Nanobody replacements against a DUF86 domain protein

The starting design is a nanobody that rests on the helices and loops of a DUF86 domain-containing protein from Methanomicrobiales. All structures, and all verdicts on whether binding rises, falls or holds, are computed rather than measured.

Target: MKKDSLYLSHIYEESEFILETIDSMTRSKFLESRIIQKAVIQSLGVIGEAAKQISPDFREAHPYIDWKGMSGLRDRLIHGYFVINLSQVWEVISDDIPLLHDQLYKILKE

Starting nanobody: QVQLQESGGGLVQAGGSLRLSCAASGNFSSLDNGGWYRQAPGKERELVAGINSDGSTKYADSVKGRFTISRDNAKNTVYLQMNSLKPEDTAVYYCAVVVRDRRRYFGYDDYWGQGTQVTVSS

This is the structural model for those sequences.
């Protein structure tokens, strides 16, 4: 069984959940919505953990995906050694997650 | 590619004050988060104070009212003003920052300082 395919599917599914969750949402509404914030942060954690499990060979074959960035974000959000920066969270889910989702869609339809 | 310059530690008598500085330099777009952690011998590293890009702060309960974290974005520097120091504050203090690199997606990177000894004598 290809373990990378499983982790890629997890990343894709969580990125899709994030996009559906914040669909048509403004930054102001996100900053006021504690339940949405917690849901999104949990999904980003899952994404980053799954990214850590992707094989080195696969990561080298797909350098345009920022594997280090995803796992680093999870470490900051879950391990909690910094105050959570909701502005950083918003930038990631509004700017970076749509691109990640598109990239993974292309990989997974192969 | 990013370097942290820590300063301001040392030996001080109980009741005294110290100001720690942590300046980030190198190839990055902006300073996102900053904070100070401390570790006493035989203890785990703990958060002392943190400050986000929007200026919001968090403090350990043991330092609230005595310590103040601040930042100077023009200098990419985080400061920790430590007042009313107690022997229990004796530790190595580590600066930690997150920098933003707008040339990359998920472009946030963490850096830790070398640590600065703070010793409070009674």
């Amino acid at each position: 069984m290809k373990k990378d395919s499983l982790y890629l599917s997890h990343i894709y599914e969580e990125s899709e959940f994030i996009l559906e969750t914040i669909d048509s949402m403004t930054r102001s509404k996100f900053l006021e919505s504690r339940i949405i914030q917690k849901a999104v942060i949990q999904s980003l954690g899952v994404i980053g953990e799954a990214a850590k499990q992707i094989s080195p060979d696969f990561r080298e074959a797909h350098p345009y995906i920022d594997w280090k960035g995803m796992s680093g974000l999870r470490d900051r959000l879950i391990h909690g050694y910094f105050v959570i920066n909701l502005s950083q969270v918003w930038e990631v889910i509004s700017d970076d997650i749509p691109l990640l989702h598109d990239q993974l869609y292309k990989i997974l339809k192969e | 590619q990013v370097q942290l310059q820590e300063s301001g530690g040392g030996l001080v008598q109980a009741g005294g004050s110290l100001r720690l500085s942590c300046a980030a330099s190198g190839n990055f777009s902006s300073l996102d988060n900053g904070g100070w952690y401390r570790q006493a011998p035989g203890k785990e590293r703990e958060l002392v104070a943190g400050i986000n890009s929007d200026g919001s702060t968090k403090y350990a309960d043991s330092v609230k009212g005595r310590f103040t974290i601040s930042r100077d974005n023009a200098k990419n520097t985080v400061y920790l003003q430590m007042n009313s120091l107690k022997p229990e504050d004796t530790a190595v203090y580590y600066c930690a920052v997150v920098v933003r690199d707008r040339r990359r997606y998920f472009g946030y990177d963490d850096y830790w300082g070398q640590g600065t000894q703070v010793t409070v004598s009674s």

Numbering is sequential along each chain, with no antibody scheme. The binder's CDR3 lies against the helices, with Phe106 among hydrophobic side chains and salt bridges to target Asp66, Arg76 and Glu91. CDR1, CDR2 and the framework meet the target's Tyr81 to Asn85 loop. Each round makes replacements in the binder and is compared with the best design so far, called the reference.

1. Q: Tyr108 packs against target Gln88 and hydrogen-bonds to Glu91. Is Tyr108Asn likely to harm binding? A: Yes, it is predicted to be harmful. No reliable pose emerges; small, polar asparagine probably covers too little of this surface.

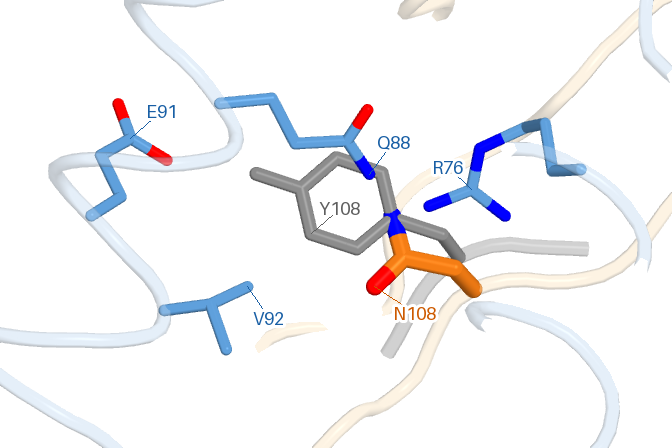
Tyr108Asn near target Gln88 and Glu91, with the old side chain gray, the new one orange and target residues blue. The close-ups each come from a single predicted structure, whose polar contacts are dashed; only those that persist from model to model count as bonds in the text.

2. Q: Phe106 nestles among target Met70, Val92, Ile97 and Leu100, Tyr108 meets Gln88 and Glu91, and Asp110 pairs with Arg76. How does Phe106Leu/Tyr108Thr/Asp110Arg change binding? A: It erodes predicted binding and leaves the pose uncertain. Reduced packing and a positive charge facing target Arg76 are both plausible causes.

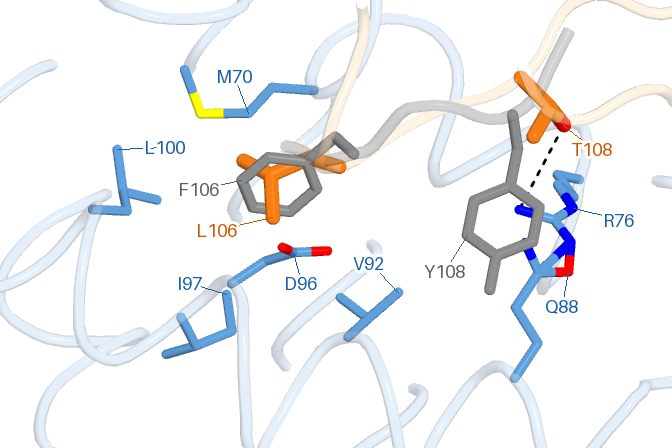
Phe106Leu and Tyr108Thr with target Met70, Arg76, Val92 and Ile97.

3. Q: Asp32 hydrogen-bonds to target Asn85 and Gln88. Is the Asp32Ser version a better binder? A: No, they are predicted to be on par, and the reference stays. Serine keeps the Gln88 bond, while binder Asn33 trades its bond to target Val83 for contacts with Phe82 and Gln88. The negative charge seems dispensable.

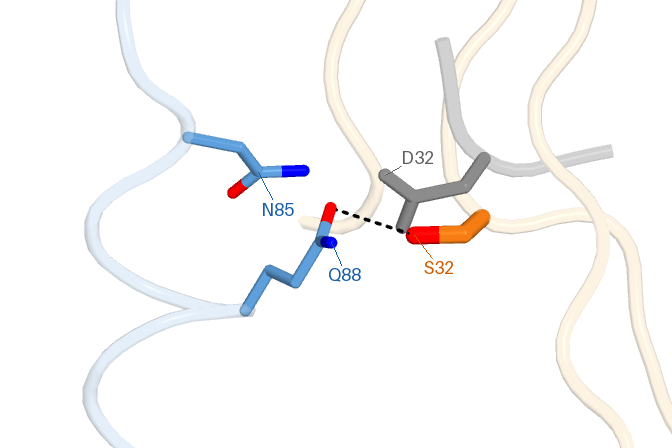
Asp32Ser beside target Asn85 and Gln88.

4. Q: Gly50 grazes target Val83, and Phe106 occupies the pocket around Met70. Would Gly50Ala/Phe106Tyr improve on the reference? A: No, it is a predicted setback, with no dependable pose. A hydroxyl may suit the greasy pocket poorly, or alanine may crowd position 50.

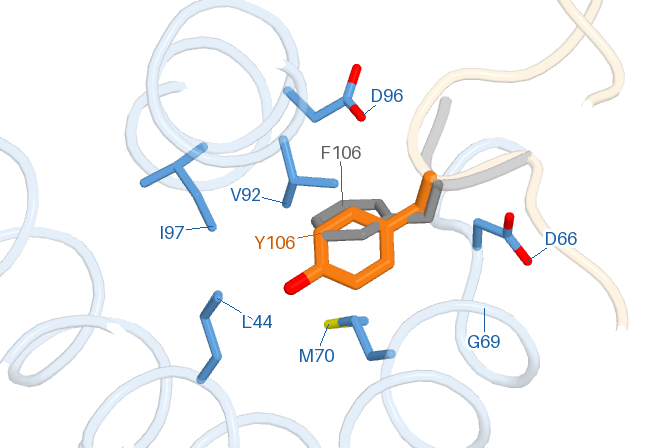
Phe106Tyr among target Met70, Val92, Asp96 and Ile97.

5. Q: Gly107 only brushes target Asp66. What happens to affinity with Gly107Leu? A: Predicted affinity falls sharply, and the binder finds no convincing placement. Glycine may allow a backbone shape that seats its neighbour Phe106.

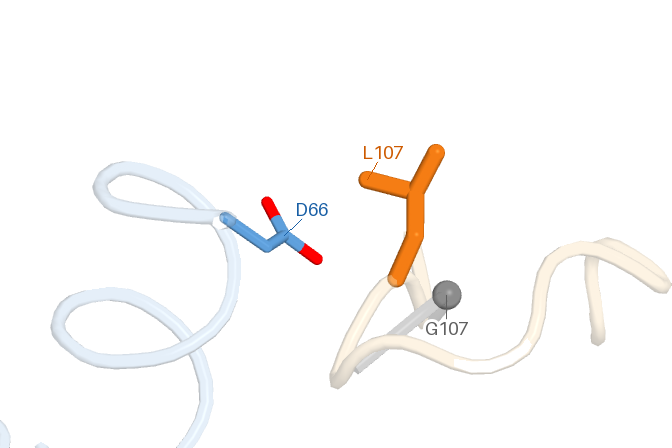
Gly107Leu near target Asp66.

6. Q: Gly50 lies at the edge of target Val83, and Tyr105 packs on Asp96 and Leu99. Is Gly50Trp/Tyr105Lys likely to be harmful? A: Yes, the predicted harm is large, and the pose is unresolved. Tryptophan may not fit, or lysine's charge may be unwelcome beside target Leu99.

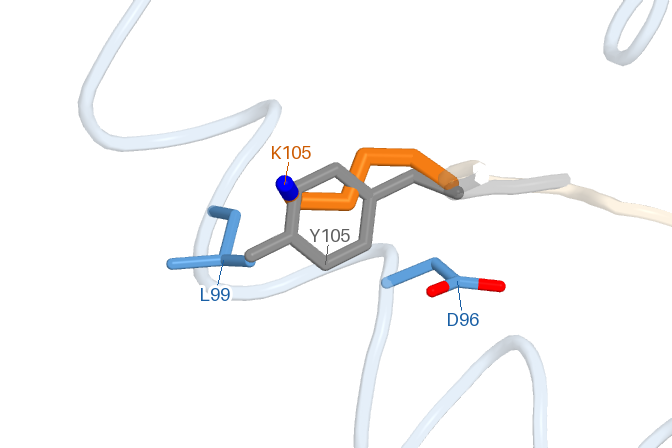
Tyr105Lys beside target Asp96 and Leu99.

7. Q: Tyr105 rests on target Asp96 and Leu99. How does Tyr105Met change binding? A: It boosts predicted binding and becomes the reference. Methionine packs only on Asp96 here, so the contacts do not explain the gain; a flexible, nonpolar chain may simply settle more easily.

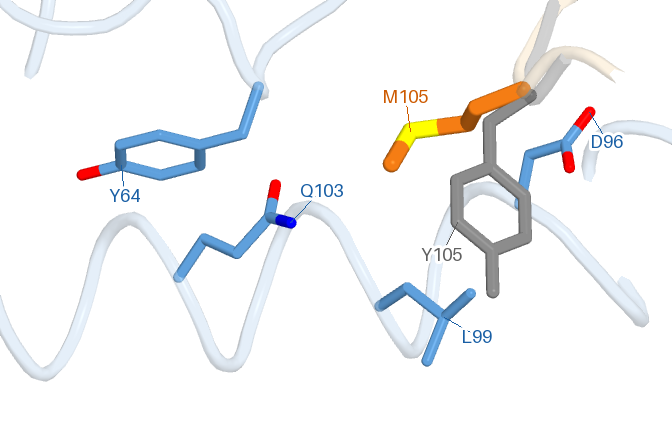
Tyr105Met with target Tyr64, Asp96 and Leu99.

8. Q: Asp32 bonds to target Asn85 and Gln88, Asn52 bonds to the Ile84 backbone and lies on Asn85, and Val98 packs on Arg76 and Phe82. Is Asp32Ser/Asn52Ser/Val98Ile the better binder? A: Yes, it is predicted to be, and all three carry forward. Ser32 holds target Gln88, Ser52 rests on Asn85, and Ile98 meets Arg76 and Tyr81. Binder Tyr37 and Leu47 gain packing on target Phe82, and Arg100 gains a salt bridge to target Asp96. Asp32Ser was neutral alone, which points to the other replacements or the combination.

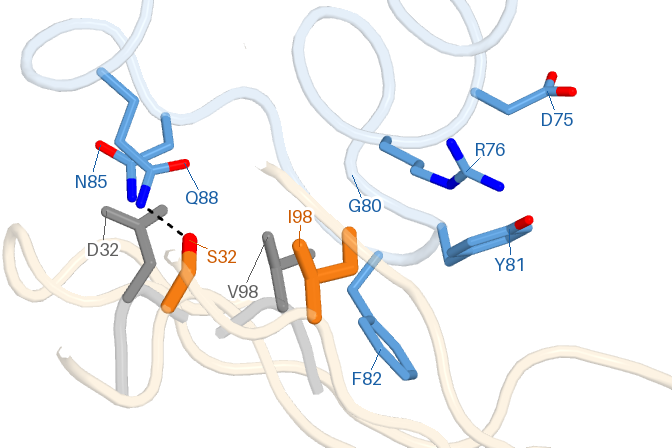
Val98Ile and Asp32Ser with target Arg76, Tyr81, Phe82, Asn85 and Gln88.

9. Q: Ser32 bonds to target Gln88, while Tyr108 now covers Arg76, Leu77, Gln88 and Val92 and bonds to Glu91. Would Ser32His/Tyr108Glu be an improvement? A: No, it is a major predicted setback, without a trustworthy pose. Glutamate would bring negative charge to a partly hydrophobic patch beside target Glu91, though histidine may contribute too.

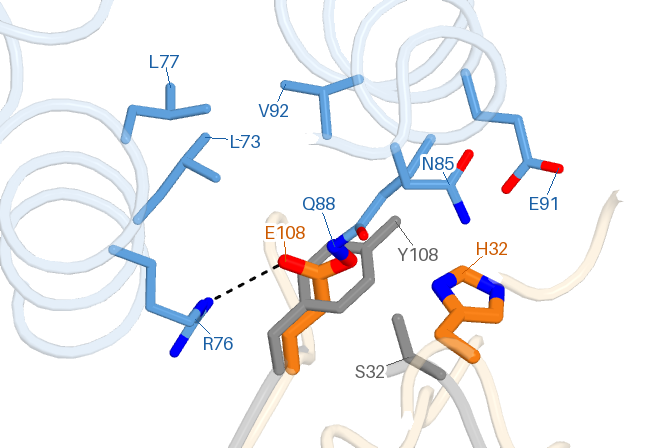
Tyr108Glu and Ser32His with target Leu77, Gln88, Glu91 and Val92.

10. Q: Ser32 and Ser53 bond to target Gln88 and Asn85 respectively, and Tyr108 covers Leu77 and Val92. How does affinity respond to Ser32Thr/Ser53Ala/Tyr108Gln? A: Predicted affinity drops steeply, and no clear pose remains. Alanine cannot keep the side-chain bond to Asn85, and position 108 again turns more polar; either could matter.

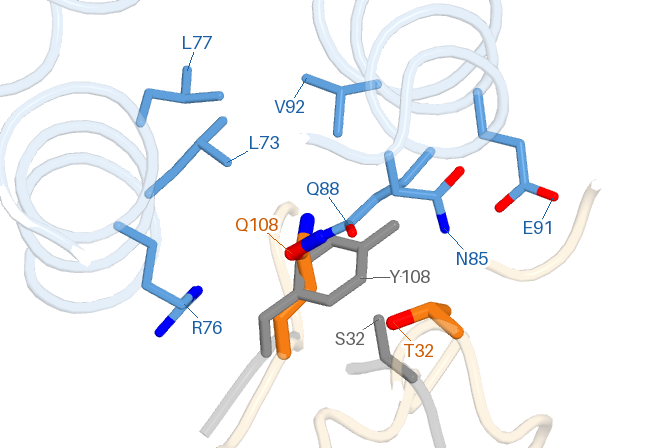
Tyr108Gln and Ser32Thr with target Leu77, Asn85, Gln88 and Val92.

11. Q: Asn33 bonds to target Asn85 and the Val83 backbone, Asp54 skims Asn85 to Ser87, and Arg104 pairs with Asp66. Is Asn33Asp/Asp54Leu/Arg104Gln likely to hurt? A: Yes, severely, in the prediction, and the pose is in doubt. Losing a hydrogen-bond donor at 33 and a salt bridge at 104 could each be responsible.

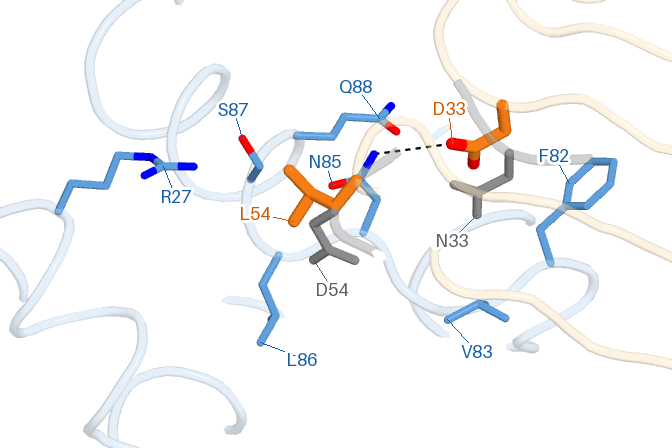
Asn33Asp and Asp54Leu near target Val83, Asn85 and Ser87.

12. Q: Gly50 makes only slight contact with target Phe82. What does Gly50Thr do to binding? A: It greatly erodes predicted binding. Threonine finds no lasting target contact, while binder Leu47 loses target Phe82 and Asp110 loses target Tyr81. Every side chain tried at 50 has come with a loss, suggesting the target loop needs this space.

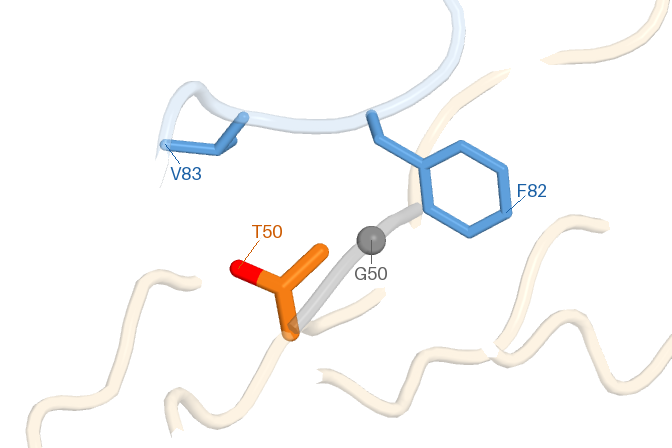
Gly50Thr beside target Phe82 and Val83.

13. Q: Lys58 grazes target Phe82 and Val83, and Tyr108 spans Arg76, Leu77, Gln88, Glu91 and Val92. Does Lys58Tyr/Tyr108Met make a better binder? A: Yes, it is predicted to bind better and becomes the reference. Tyr58 packs on target Phe82 and Met108 on Leu77, while binder Asn33 and Leu47 gain packing on target Tyr81. Nonpolar contact seems to outweigh the lost Glu91 bond, but neither replacement can be credited alone.

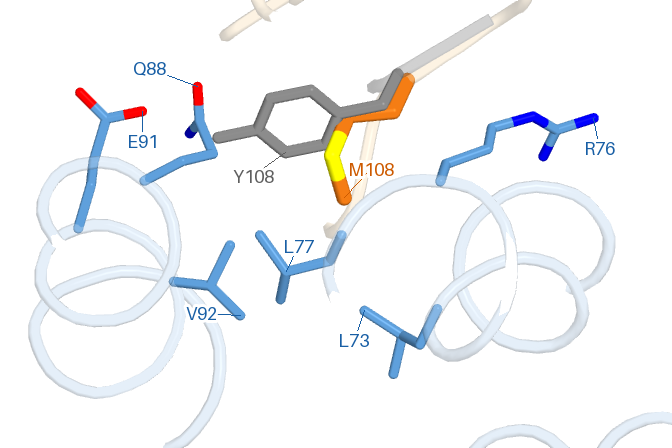
Tyr108Met with target Leu73, Leu77, Glu91 and Val92.

14. Q: Gly34 brushes target Tyr81, Ile51 brushes Val83, and Arg100 lies on Gln88 and forms salt bridges with Glu91 and Asp96. Would Gly34Leu/Ile51Asp/Arg100His be a step forward? A: No, it is a large predicted step back, with no credible pose. Crowding at 34, charge at the normally inward-facing 51 and lost salt bridges are all candidates.

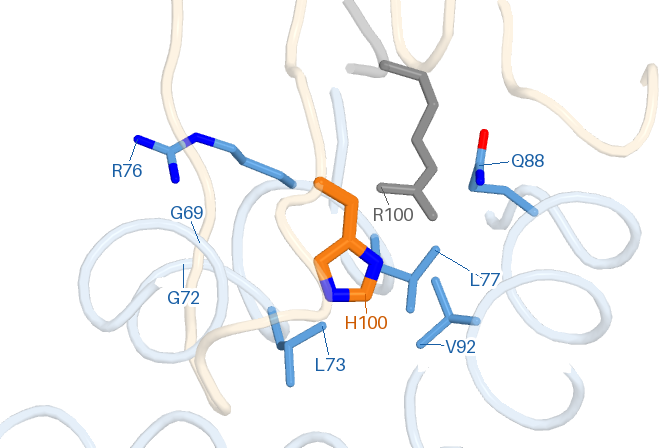
Arg100His, with the variant laid onto the earlier design's pose, near target Leu73, Arg76, Gln88 and Val92.

15. Q: Arg100 pairs with target Glu91 and Asp96. How does affinity change with Arg100His alone? A: Predicted affinity falls. Histidine packs on and bonds to target Gln88 but loses both salt bridges, probably for lack of reach and charge. The drop is smaller than in round 14, so the other replacements there likely added harm.

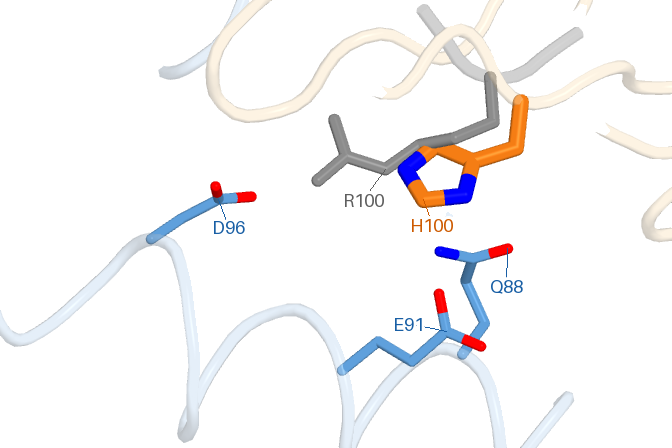
Arg100His with target Gln88, Glu91 and Asp96.

16. Q: Ser32 now bonds to target Asn85, Gly34 skims Tyr81, and Ile98 packs on Arg76 and Tyr81. Is Ser32Phe/Gly34Glu/Ile98Leu likely to be harmful? A: Yes, it is predicted to be very harmful. The pose shifts: Phe32 lies on target Gln88, Leu98 trades Tyr81 for Phe82, and Glu34 finds no stable partner. Binder Asn33 and Leu47 lose target Tyr81, suggesting that added bulk unseats the loop.

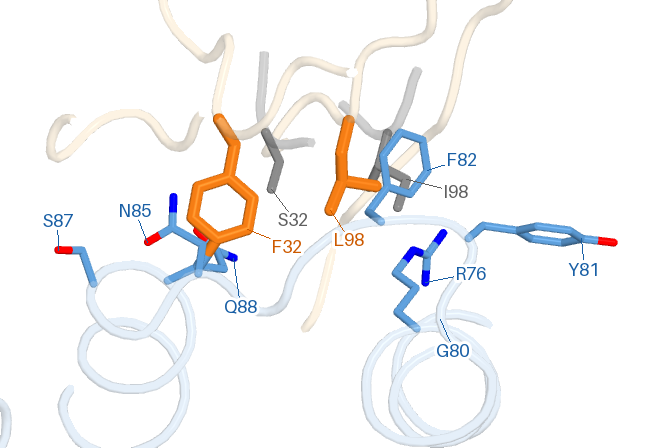
Ile98Leu and Ser32Phe with target Arg76, Tyr81, Phe82 and Gln88.

17. Q: Ser29 has no lasting target contact, and Ser56 grazes target Val83 and Ile84. How does Ser29Arg/Ser56Asp change binding? A: It strongly erodes predicted binding. Asp56 still only grazes, while Arg29 pairs with target Asp95 and binder Asp54 with target Arg27. However, binder Arg102 and Asp109 lose their salt bridges to target Glu91 and Lys68, so the new pairs may come at CDR3's expense.

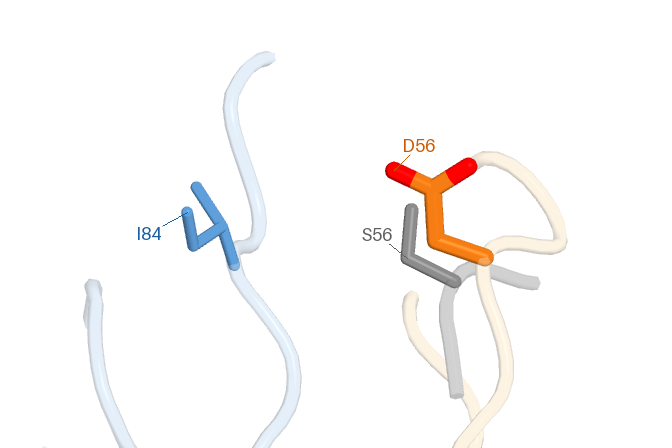
Ser56Asp beside target Ile84.

18. Q: Gly35 lightly touches target Tyr81. Is the Gly35Asn version a better binder? A: No, it is predicted to be far poorer. Asparagine packs on target Phe82, but binder Asn33 and Leu47 lose Tyr81, and Asn33 loses its bond to the target's Gly80 backbone. The side chain probably takes room that Tyr81 needs.

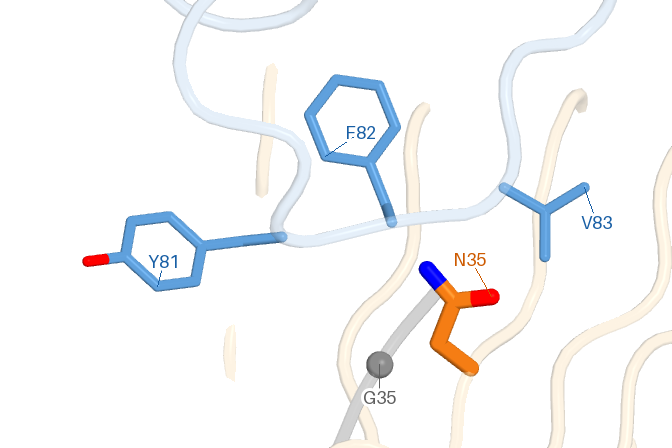
Gly35Asn with target Tyr81, Phe82 and Val83.

The best design overall comes from round 13 and carries Asp32Ser/Asn52Ser/Lys58Tyr/Val98Ile/Tyr105Met/Tyr108Met. It is predicted to bind far better than the start, with moderate confidence in the modelled interface.

Final nanobody: QVQLQESGGGLVQAGGSLRLSCAASGNFSSLSNGGWYRQAPGKERELVAGISSDGSTYYADSVKGRFTISRDNAKNTVYLQMNSLKPEDTAVYYCAVIVRDRRRMFGMDDYWGQGTQVTVSS

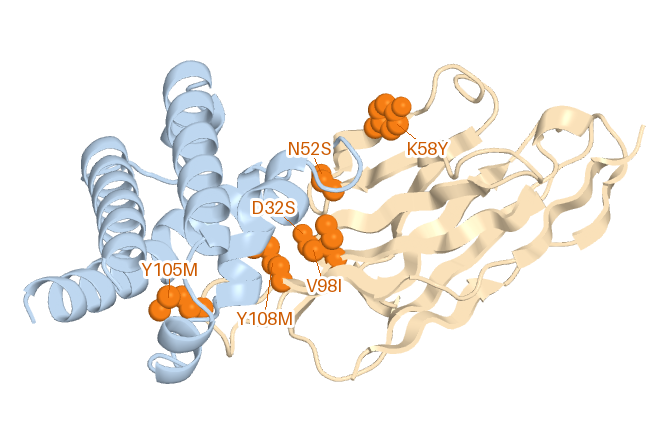
The whole final complex, with the target pale blue, the binder pale orange and side chains that differ from the start as orange spheres.

On the target's helices, the predictions favor nonpolar binder side chains: Phe106 in the pocket of Met70, Leu73, Val92, Ile97 and Leu100, Met105 against Leu99, and Met108 on Leu77. Around them they favor complementary charges, with binder Arg100 and Arg102 facing target Glu91, Arg100 also reaching Asp96, and binder Arg104, Asp109 and Asp110 facing target Asp66, Lys68 and Arg76 respectively.

At the target loop, they favor surrounding Tyr81 and Phe82 with binder Tyr37, Leu47, Tyr58 and Ile98, while small polar residues at 32, 33 and 53 bond to target Asn85. They disfavor replacing binder glycines 35, 50 and 107, and possibly 34, placing short polar or acidic side chains at 108, and adding peripheral salt bridges at the cost of those in CDR3.